Student: The target is flagellar assembly factor FliW from Desulfitibacter.

Target sequence: MILKTLRFGEIDIKEDDILQFPQGLFAFEEHKKYILVPVNDNPFFRWLQCVDEPKISFLLIDPFVIRENYYVELDDSLKEELGISKQEDVVVYTIVTLPEGDFQKSSTNLLAPLVINLSGKKAKQVLLDETRGQVKEPLFPSQDNRKVSGG

Starting minibinder: RRRRDDDDDKWEWNKEDQMTPFDREFFLKFFSMGPEEKRKELRKLLQKAYDQLFNLISEQEELAKRNEEAVEELLAKKKGKGGDDKKKKKK

Predicted starting complex, target first:
Amino acid sequence: MILKTLRFGEIDIKEDDILQFPQGLFAFEEHKKYILVPVNDNPFFRWLQCVDEPKISFLLIDPFVIRENYYVELDDSLKEELGISKQEDVVVYTIVTLPEGDFQKSSTNLLAPLVINLSGKKAKQVLLDETRGQVKEPLFPSQDNRKVSGG
Amino acid sequence: RRRRDDDDDKWEWNKEDQMTPFDREFFLKFFSMGPEEKRKELRKLLQKAYDQLFNLISEQEELAKRNEEAVEELLAKKKGKGGDDKKKKKK
Repeated sequence: MILKTLRFGEIDIKEDDILQFPQGLFAFEEHKKYILVPVNDNPFFRWLQCVDEPKISFLLIDPFVIRENYYVELDDSLKEELGISKQEDVVVYTIVTLPEGDFQKSSTNLLAPLVINLSGKKAKQVLLDETRGQVKEPLFPSQDNRKVSGG
Repeated sequence: RRRRDDDDDKWEWNKEDQMTPFDREFFLKFFSMGPEEKRKELRKLLQKAYDQLFNLISEQEELAKRNEEAVEELLAKKKGKGGDDKKKKKK
């Protein structure tokens, strides 16, 4: 099928590639269908494009790039909601914010990851406990903000 | 210890345990870089992602910001249950 997008023009997608977000995203709950659009030669980033609204898309980053010990608890309720039977079918991304077009100020929300069951094509944006990270985790922290010293 | 049933039903998902062989090679190379090299590489990859967007960076910021603000509001509600005094001093 042909999908119209503001950012990528018209793209040909398979209906099987459409991800269902039954509760949508925070502030975007009415939009429940999305597709992942790859970024060339880049496993760290993906674009999330709304199927029903050409103007809605979000840049995603793999949070492992920023936080090596990042984890998400998959309780029975979440596993049942998303139809998760195997952990290897799950991918996790977080949304990137780029204030004023300044890459140095870009951040990602480690407290509200997207948990995606790639085999079942269901996904949810979940809210983690606030001790797990921060809403504005910098992609490019200053030396003063680094918790890990060089030595 | 704890008697909570929900402890038996939790999985802890993390990227290191779930990484594909292809992703593993890419991440290992990235994490072997020094701090300045990592910074340059990540900036380059972020730029490539945004090169797919013709003149739309400000609109992208607005969508992500709305999502982020909704998360902040949910977090504030959770804290409001435990610390009501923080909201009484808005004036």

Tutor: Every structure and effect on binding here is a computed prediction, not a measurement.

Student: Does W13I+F30Y+R43K retain less affinity than the starting sequence?

Tutor: No, predicted affinity is about the same, so the start remains the parent sequence. Isoleucine loses tryptophan's hydrogen bond to target V90 but keeps the backbone pairing with V72 and nonpolar contact with L74 and V92, which may suffice. The conservative changes at 30 and 43 keep their partners.

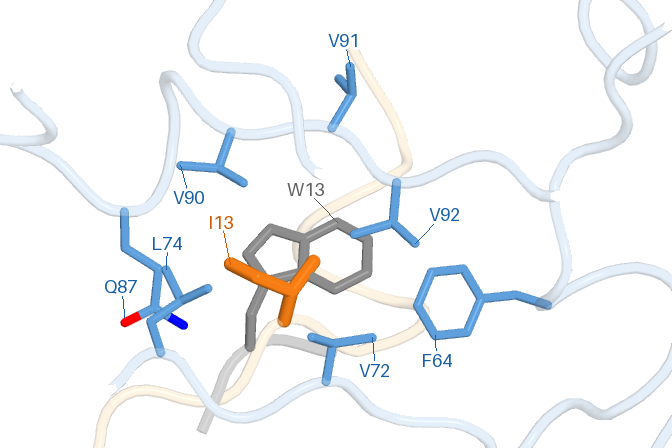
W13I beside target L74, V90 and V92, with the old side chain gray, the new one orange and target residues blue. Throughout, dashed lines are the polar contacts of just the one model drawn; the text follows the consensus of the predictions, so the two can differ.

Student: Does L45I+E72D bind less well than the parent sequence?

Tutor: Yes, it is predicted to bind less well. Isoleucine still meets target N42, F44 and F45, but the shorter aspartate loses the salt bridge to target K136. That could be the cost, though isoleucine also suits helices less well than leucine.

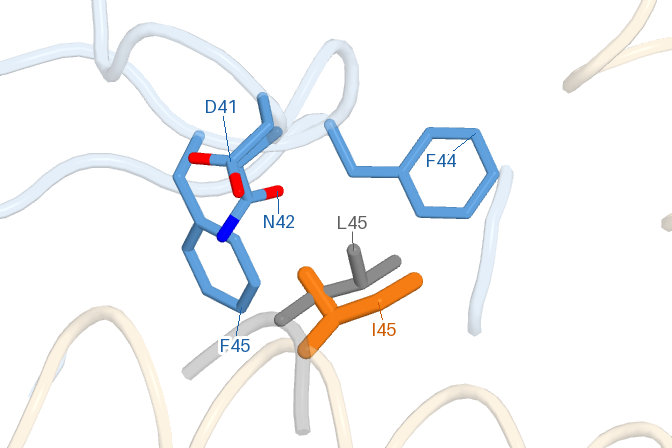
L45I beside target N42, F44 and F45.

Student: How does E59A+E68N affect recognition of the target?

Tutor: Predicted recognition looks essentially the same. Binder E59 only grazes the target to begin with. At 68, asparagine trades a salt bridge with target K136 for hydrogen bonds to T97 and N109, perhaps an even exchange.

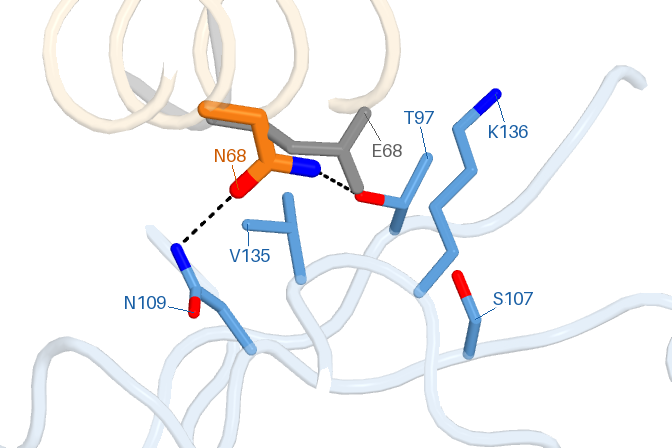
E68N with target T97, N109 and K136.

Student: Say whether W11L+Q60S raises binding.

Tutor: It doesn't; it lowers predicted binding. Leucine keeps the backbone pairing with target L74 but lacks tryptophan's reach to K79 and S85 through Q87. Serine gives up glutamine's hydrogen bonds to target R7 and S57 and hardly reaches W47. Either shortening could be responsible.

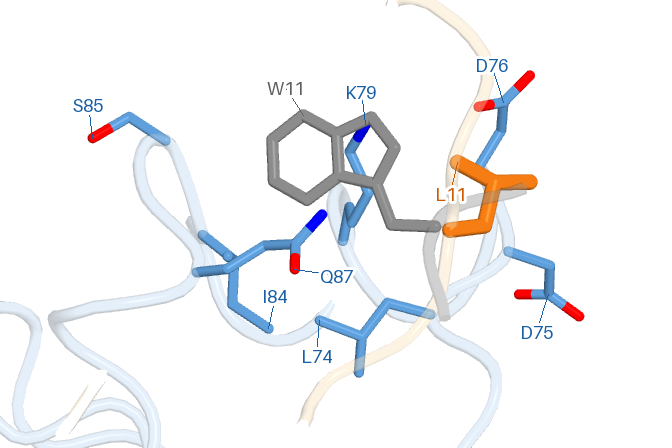
W11L with target L74, K79 and Q87.

Student: Should I expect E12I+Q47I+L74M to leave binding intact, or change it?

Tutor: Expect it to stay intact. Binder I12 still lies against target Y71 and adds E73, binder I47 stays on target F103, and methionine takes over leucine's contacts with target F26 and L127. The more hydrophobic set brings no evident gain.

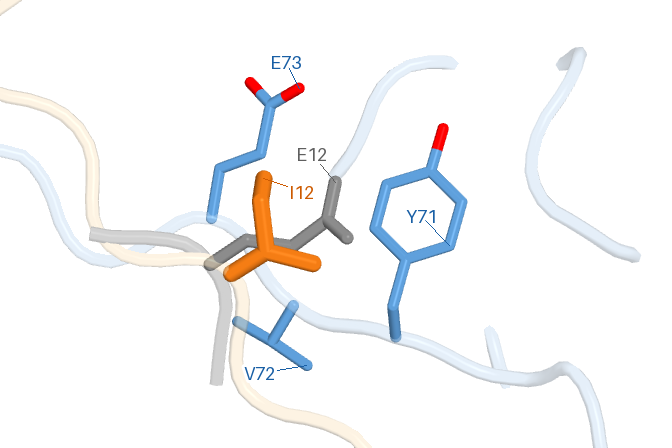
E12I alongside target Y71 and E73.

Student: Does W11D+W13F+R39K retain less affinity than the parent sequence?

Tutor: Yes, it is predicted to retain less. The binder's strand loses its backbone hydrogen bonds to target V72 and L74, leaving phenylalanine against V92 alone. Aspartate is plausibly a poor cover for that nonpolar surface, but lysine also drops arginine's contacts with target Q104 and F140.

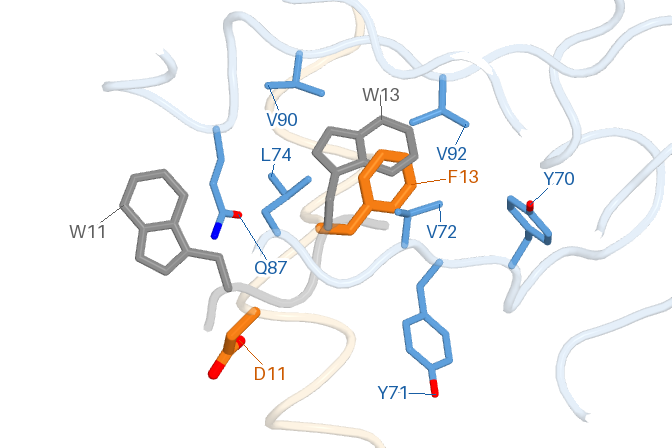
W11D and W13F near target V72, L74 and V92.

Student: Does K10L+W13D bind less well?

Tutor: Yes, modelled binding is weaker. Neither new residue holds a lasting contact, and neighbouring binder W11 loses its backbone bond to target L74. A charge facing target L74, V90 and V92 would be costly to bury and may dislodge the strand, though K10L isn't tested separately.

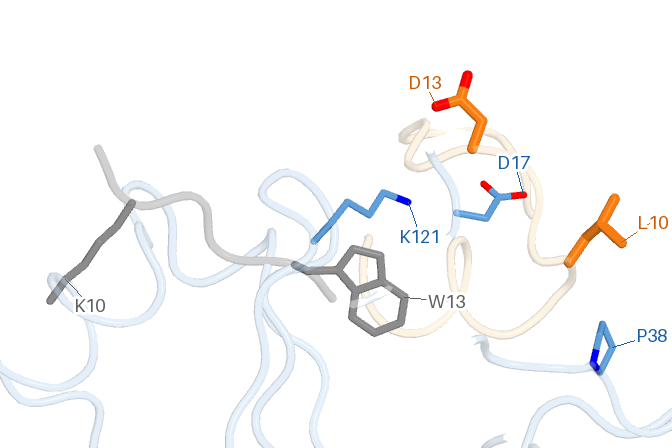
K10L and W13D, with the old binder laid onto the new pose and target D17, P38 and K121 drawn.

Student: Help me understand the effect of Y50W+I57Y on recognition.

Tutor: It looks essentially unchanged in the prediction. Tryptophan keeps tyrosine's contacts with target L98 and F103 and adds G101, so either ring seems to serve. Binder position 57 goes from brushing target G101 to having no regular partner.

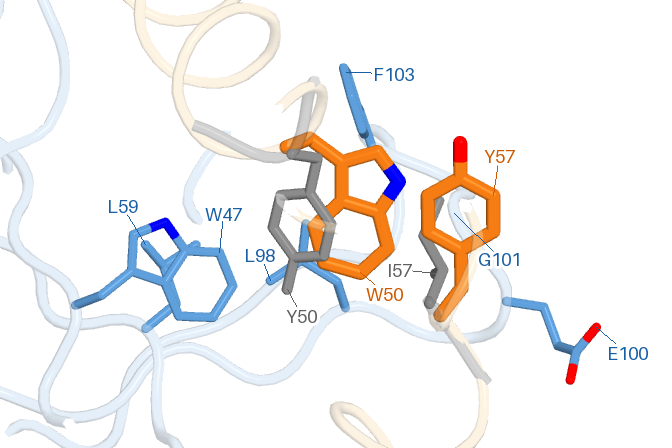
Y50W and I57Y near target L98, G101 and F103.

Student: Say whether F31Y+L45Y+K78R raises binding.

Tutor: It does, by prediction, and this becomes the parent sequence. Binder Y45 keeps leucine's partners, adding target P43 and a hydrogen bond from its own backbone to N42. Arginine, where lysine only skims target L127, hydrogen-bonds to the backbone of L127 and L128. Binder Y31 stays against target F64 and E68. The new contacts suggest 45 and 78 matter, but neither is isolated.

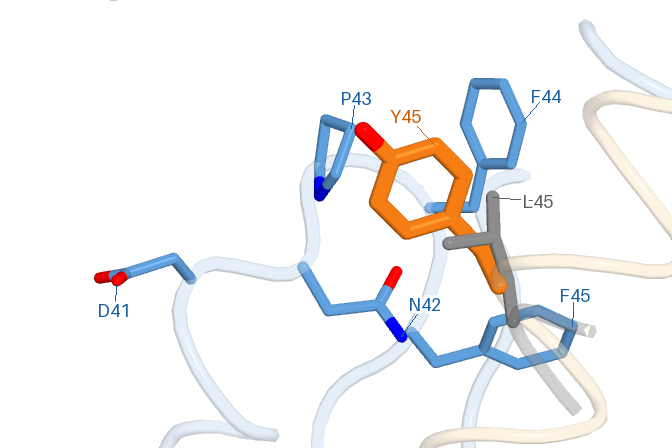
L45Y with target N42, P43, F44 and F45.

Student: Should I expect E61I+L63G+R66H to leave binding intact, or change it?

Tutor: Predicted binding stays intact. Isoleucine loses a hydrogen bond to target E100's backbone but also removes a like charge near it. Glycine gives up most of leucine's contact with target F28, I56 and F58, while histidine stays on F28. The contacts don't clearly explain why this costs so little.

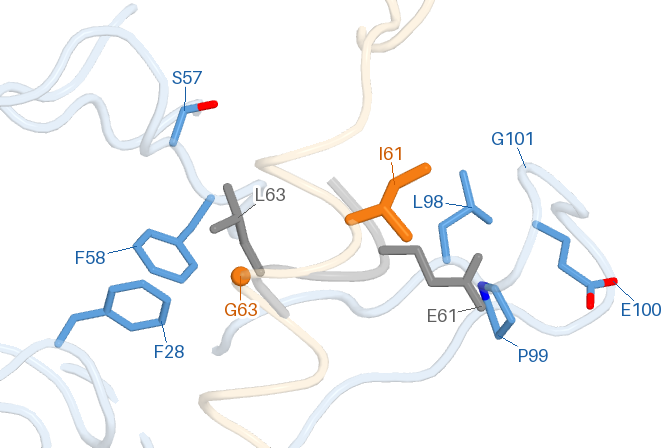
E61I and L63G with target F28, F58, L98 and E100.

Student: Does N14L+Q60T retain less affinity than the parent sequence?

Tutor: Yes, computed affinity falls. Binder position 14 has little contact either way. Threonine still reaches target R7 and W47, but loses F58 and the hydrogen bond to S57's backbone. Serine loses that bond too, suggesting glutamine's length matters, although both come with another change.

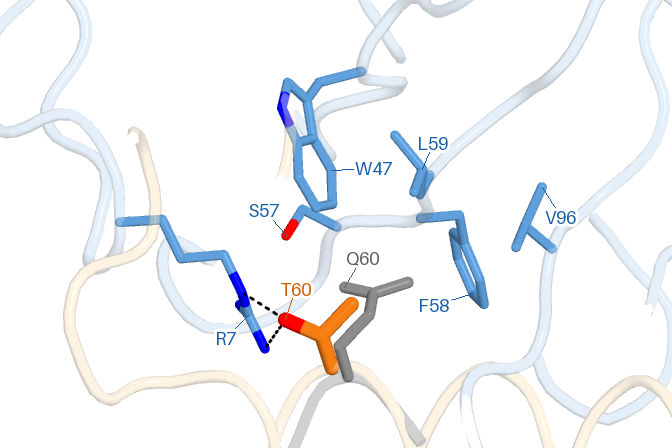
Q60T among target R7, W47, S57 and F58.

Student: Does D17N+N67H bind less well?

Tutor: No, it is modelled to bind just as well. Binder N17 gains a hydrogen bond to target Q87. Histidine keeps the bond to target Q125 and loses the one to F26's backbone, perhaps compensating by resting against F26 and N109.

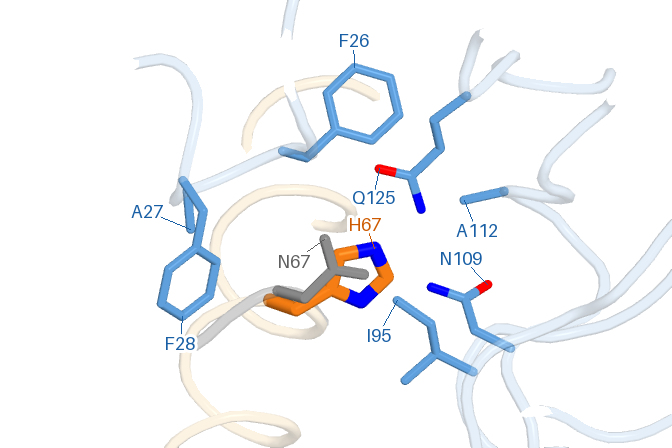
N67H among target F26, I95, N109 and Q125.

Student: I wonder what K10Y+E12R does to recognition.

Tutor: Predicted recognition is much the same. Tyrosine settles against target E73 and D75, and arginine forms a salt bridge with E73 while staying on Y71. Such pairings may barely repay the cost of displacing water.

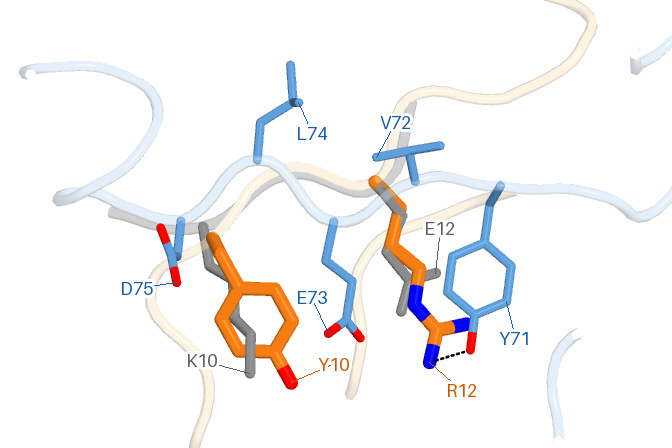
K10Y and E12R beside target Y71, E73 and D75.

Student: Say whether L63V+A70L raises binding.

Tutor: It doesn't; predicted binding is flat. Valine keeps target F28 and F58 but loses I56, and leucine meets the same target F26 and A27 as alanine. Size seems to matter little at either position.

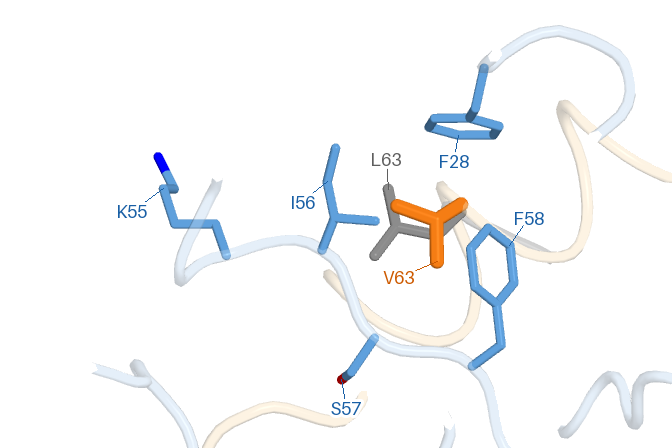
L63V near target F28, I56 and F58.

Student: Should I expect F30N+L46A+L56Y to leave binding intact, or change it?

Tutor: Expect a large change for the worse. Polar asparagine loses most of phenylalanine's contact with target F44 and V65. Alanine still touches target F45, F103 and F140 but no longer L98 or L139, while tyrosine keeps target L6 and R7. Underfilled hydrophobic patches are the likely cause, though this round can't apportion the loss.

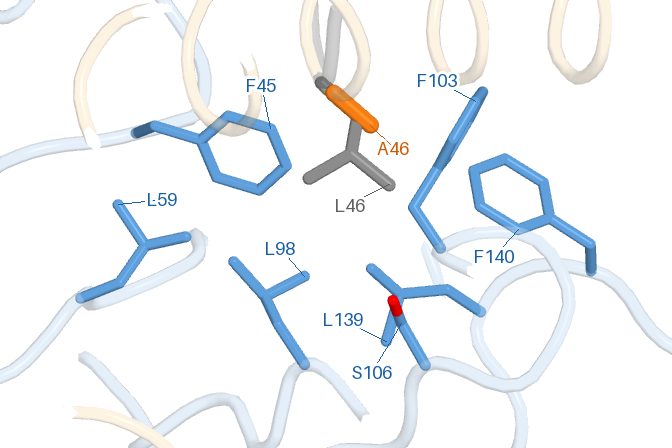
L46A among target F45, L98, F103, L139 and F140.

Student: Does A49P+L56Q retain less affinity than the parent sequence?

Tutor: No, it is predicted to hold more, and becomes the parent sequence. Proline keeps target F45 and L59 and adds W47. It usually strains a helix, but here its ring may fit the nonpolar surface. Glutamine stays against target L6 and now hydrogen-bonds to R7. Either change could supply the gain.

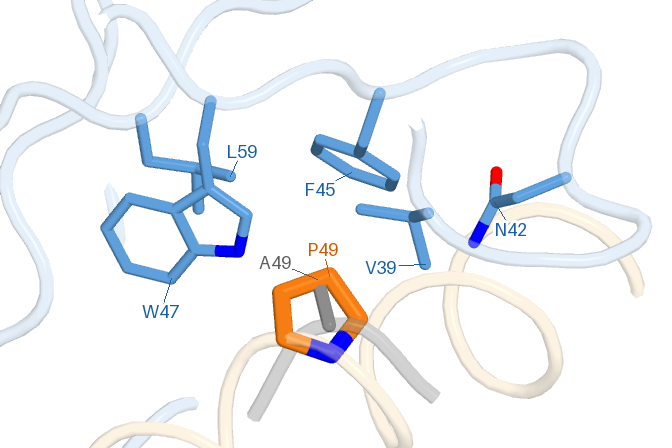
A49P beside target F45, W47 and L59.

Student: Does E41K+S58N bind less well?

Tutor: No, just as well in the prediction, so the parent sequence stays. Lysine leans more fully on target F44 than glutamate does, while asparagine, like serine, only brushes target E100. Both positions appear peripheral.

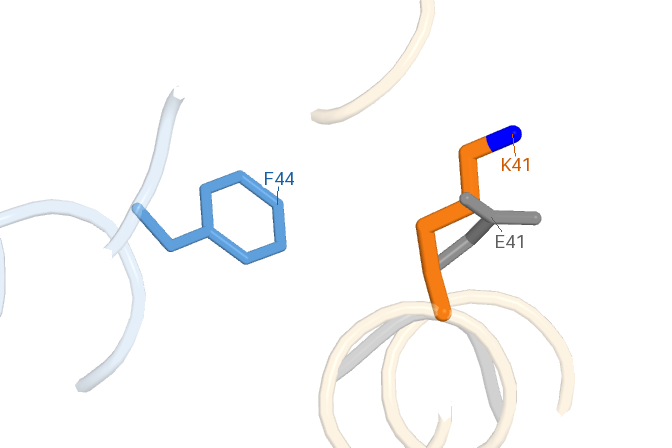
E41K beside target F44.

Student: Which design comes out best overall?

Tutor: The one carrying F31Y+L45Y+K78R and A49P+L56Q. It is predicted to bind far better than the start, with a confidently modelled interface.

Final sequence: RRRRDDDDDKWEWNKEDQMTPFDREFFLKFYSMGPEEKRKELRKYLQKPYDQLFNQISEQEELAKRNEEAVEELLAKRKGKGGDDKKKKKK

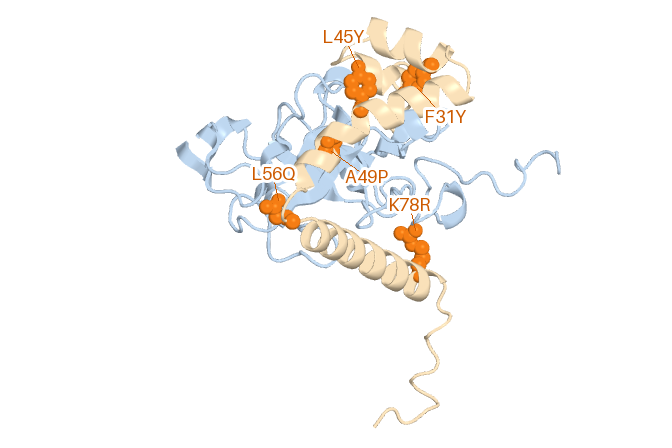
The final complex, with the target pale blue, the binder pale orange and side chains that differ from the start as orange spheres.

Student: What does this target want from a binder?

Tutor: The predictions favor substantial hydrophobic side chains at binder 30, 42, 45 and 46, covering target F44, F45, F103 and F140, with tyrosine at 45 and a compact proline at 49 against target W47. They also favor a binder strand paired with target V72 and L74, with tryptophan at binder 11 and a nonpolar residue at 13, where isoleucine is tolerated.

Polar side chains seem to need reach: binder Q56 and Q60 near target R7 and W47, binder R78 to the backbone of target L127 and L128, and perhaps binder E72 near target V135 and K136. Binder positions 12, 63 and 70 look permissive.

Since every round combines changes, these assignments are inferences. The predictions argue against aspartate at binder 11 or 13, shortening Q60, and above all stripping hydrophobic bulk from 30 and 46 together.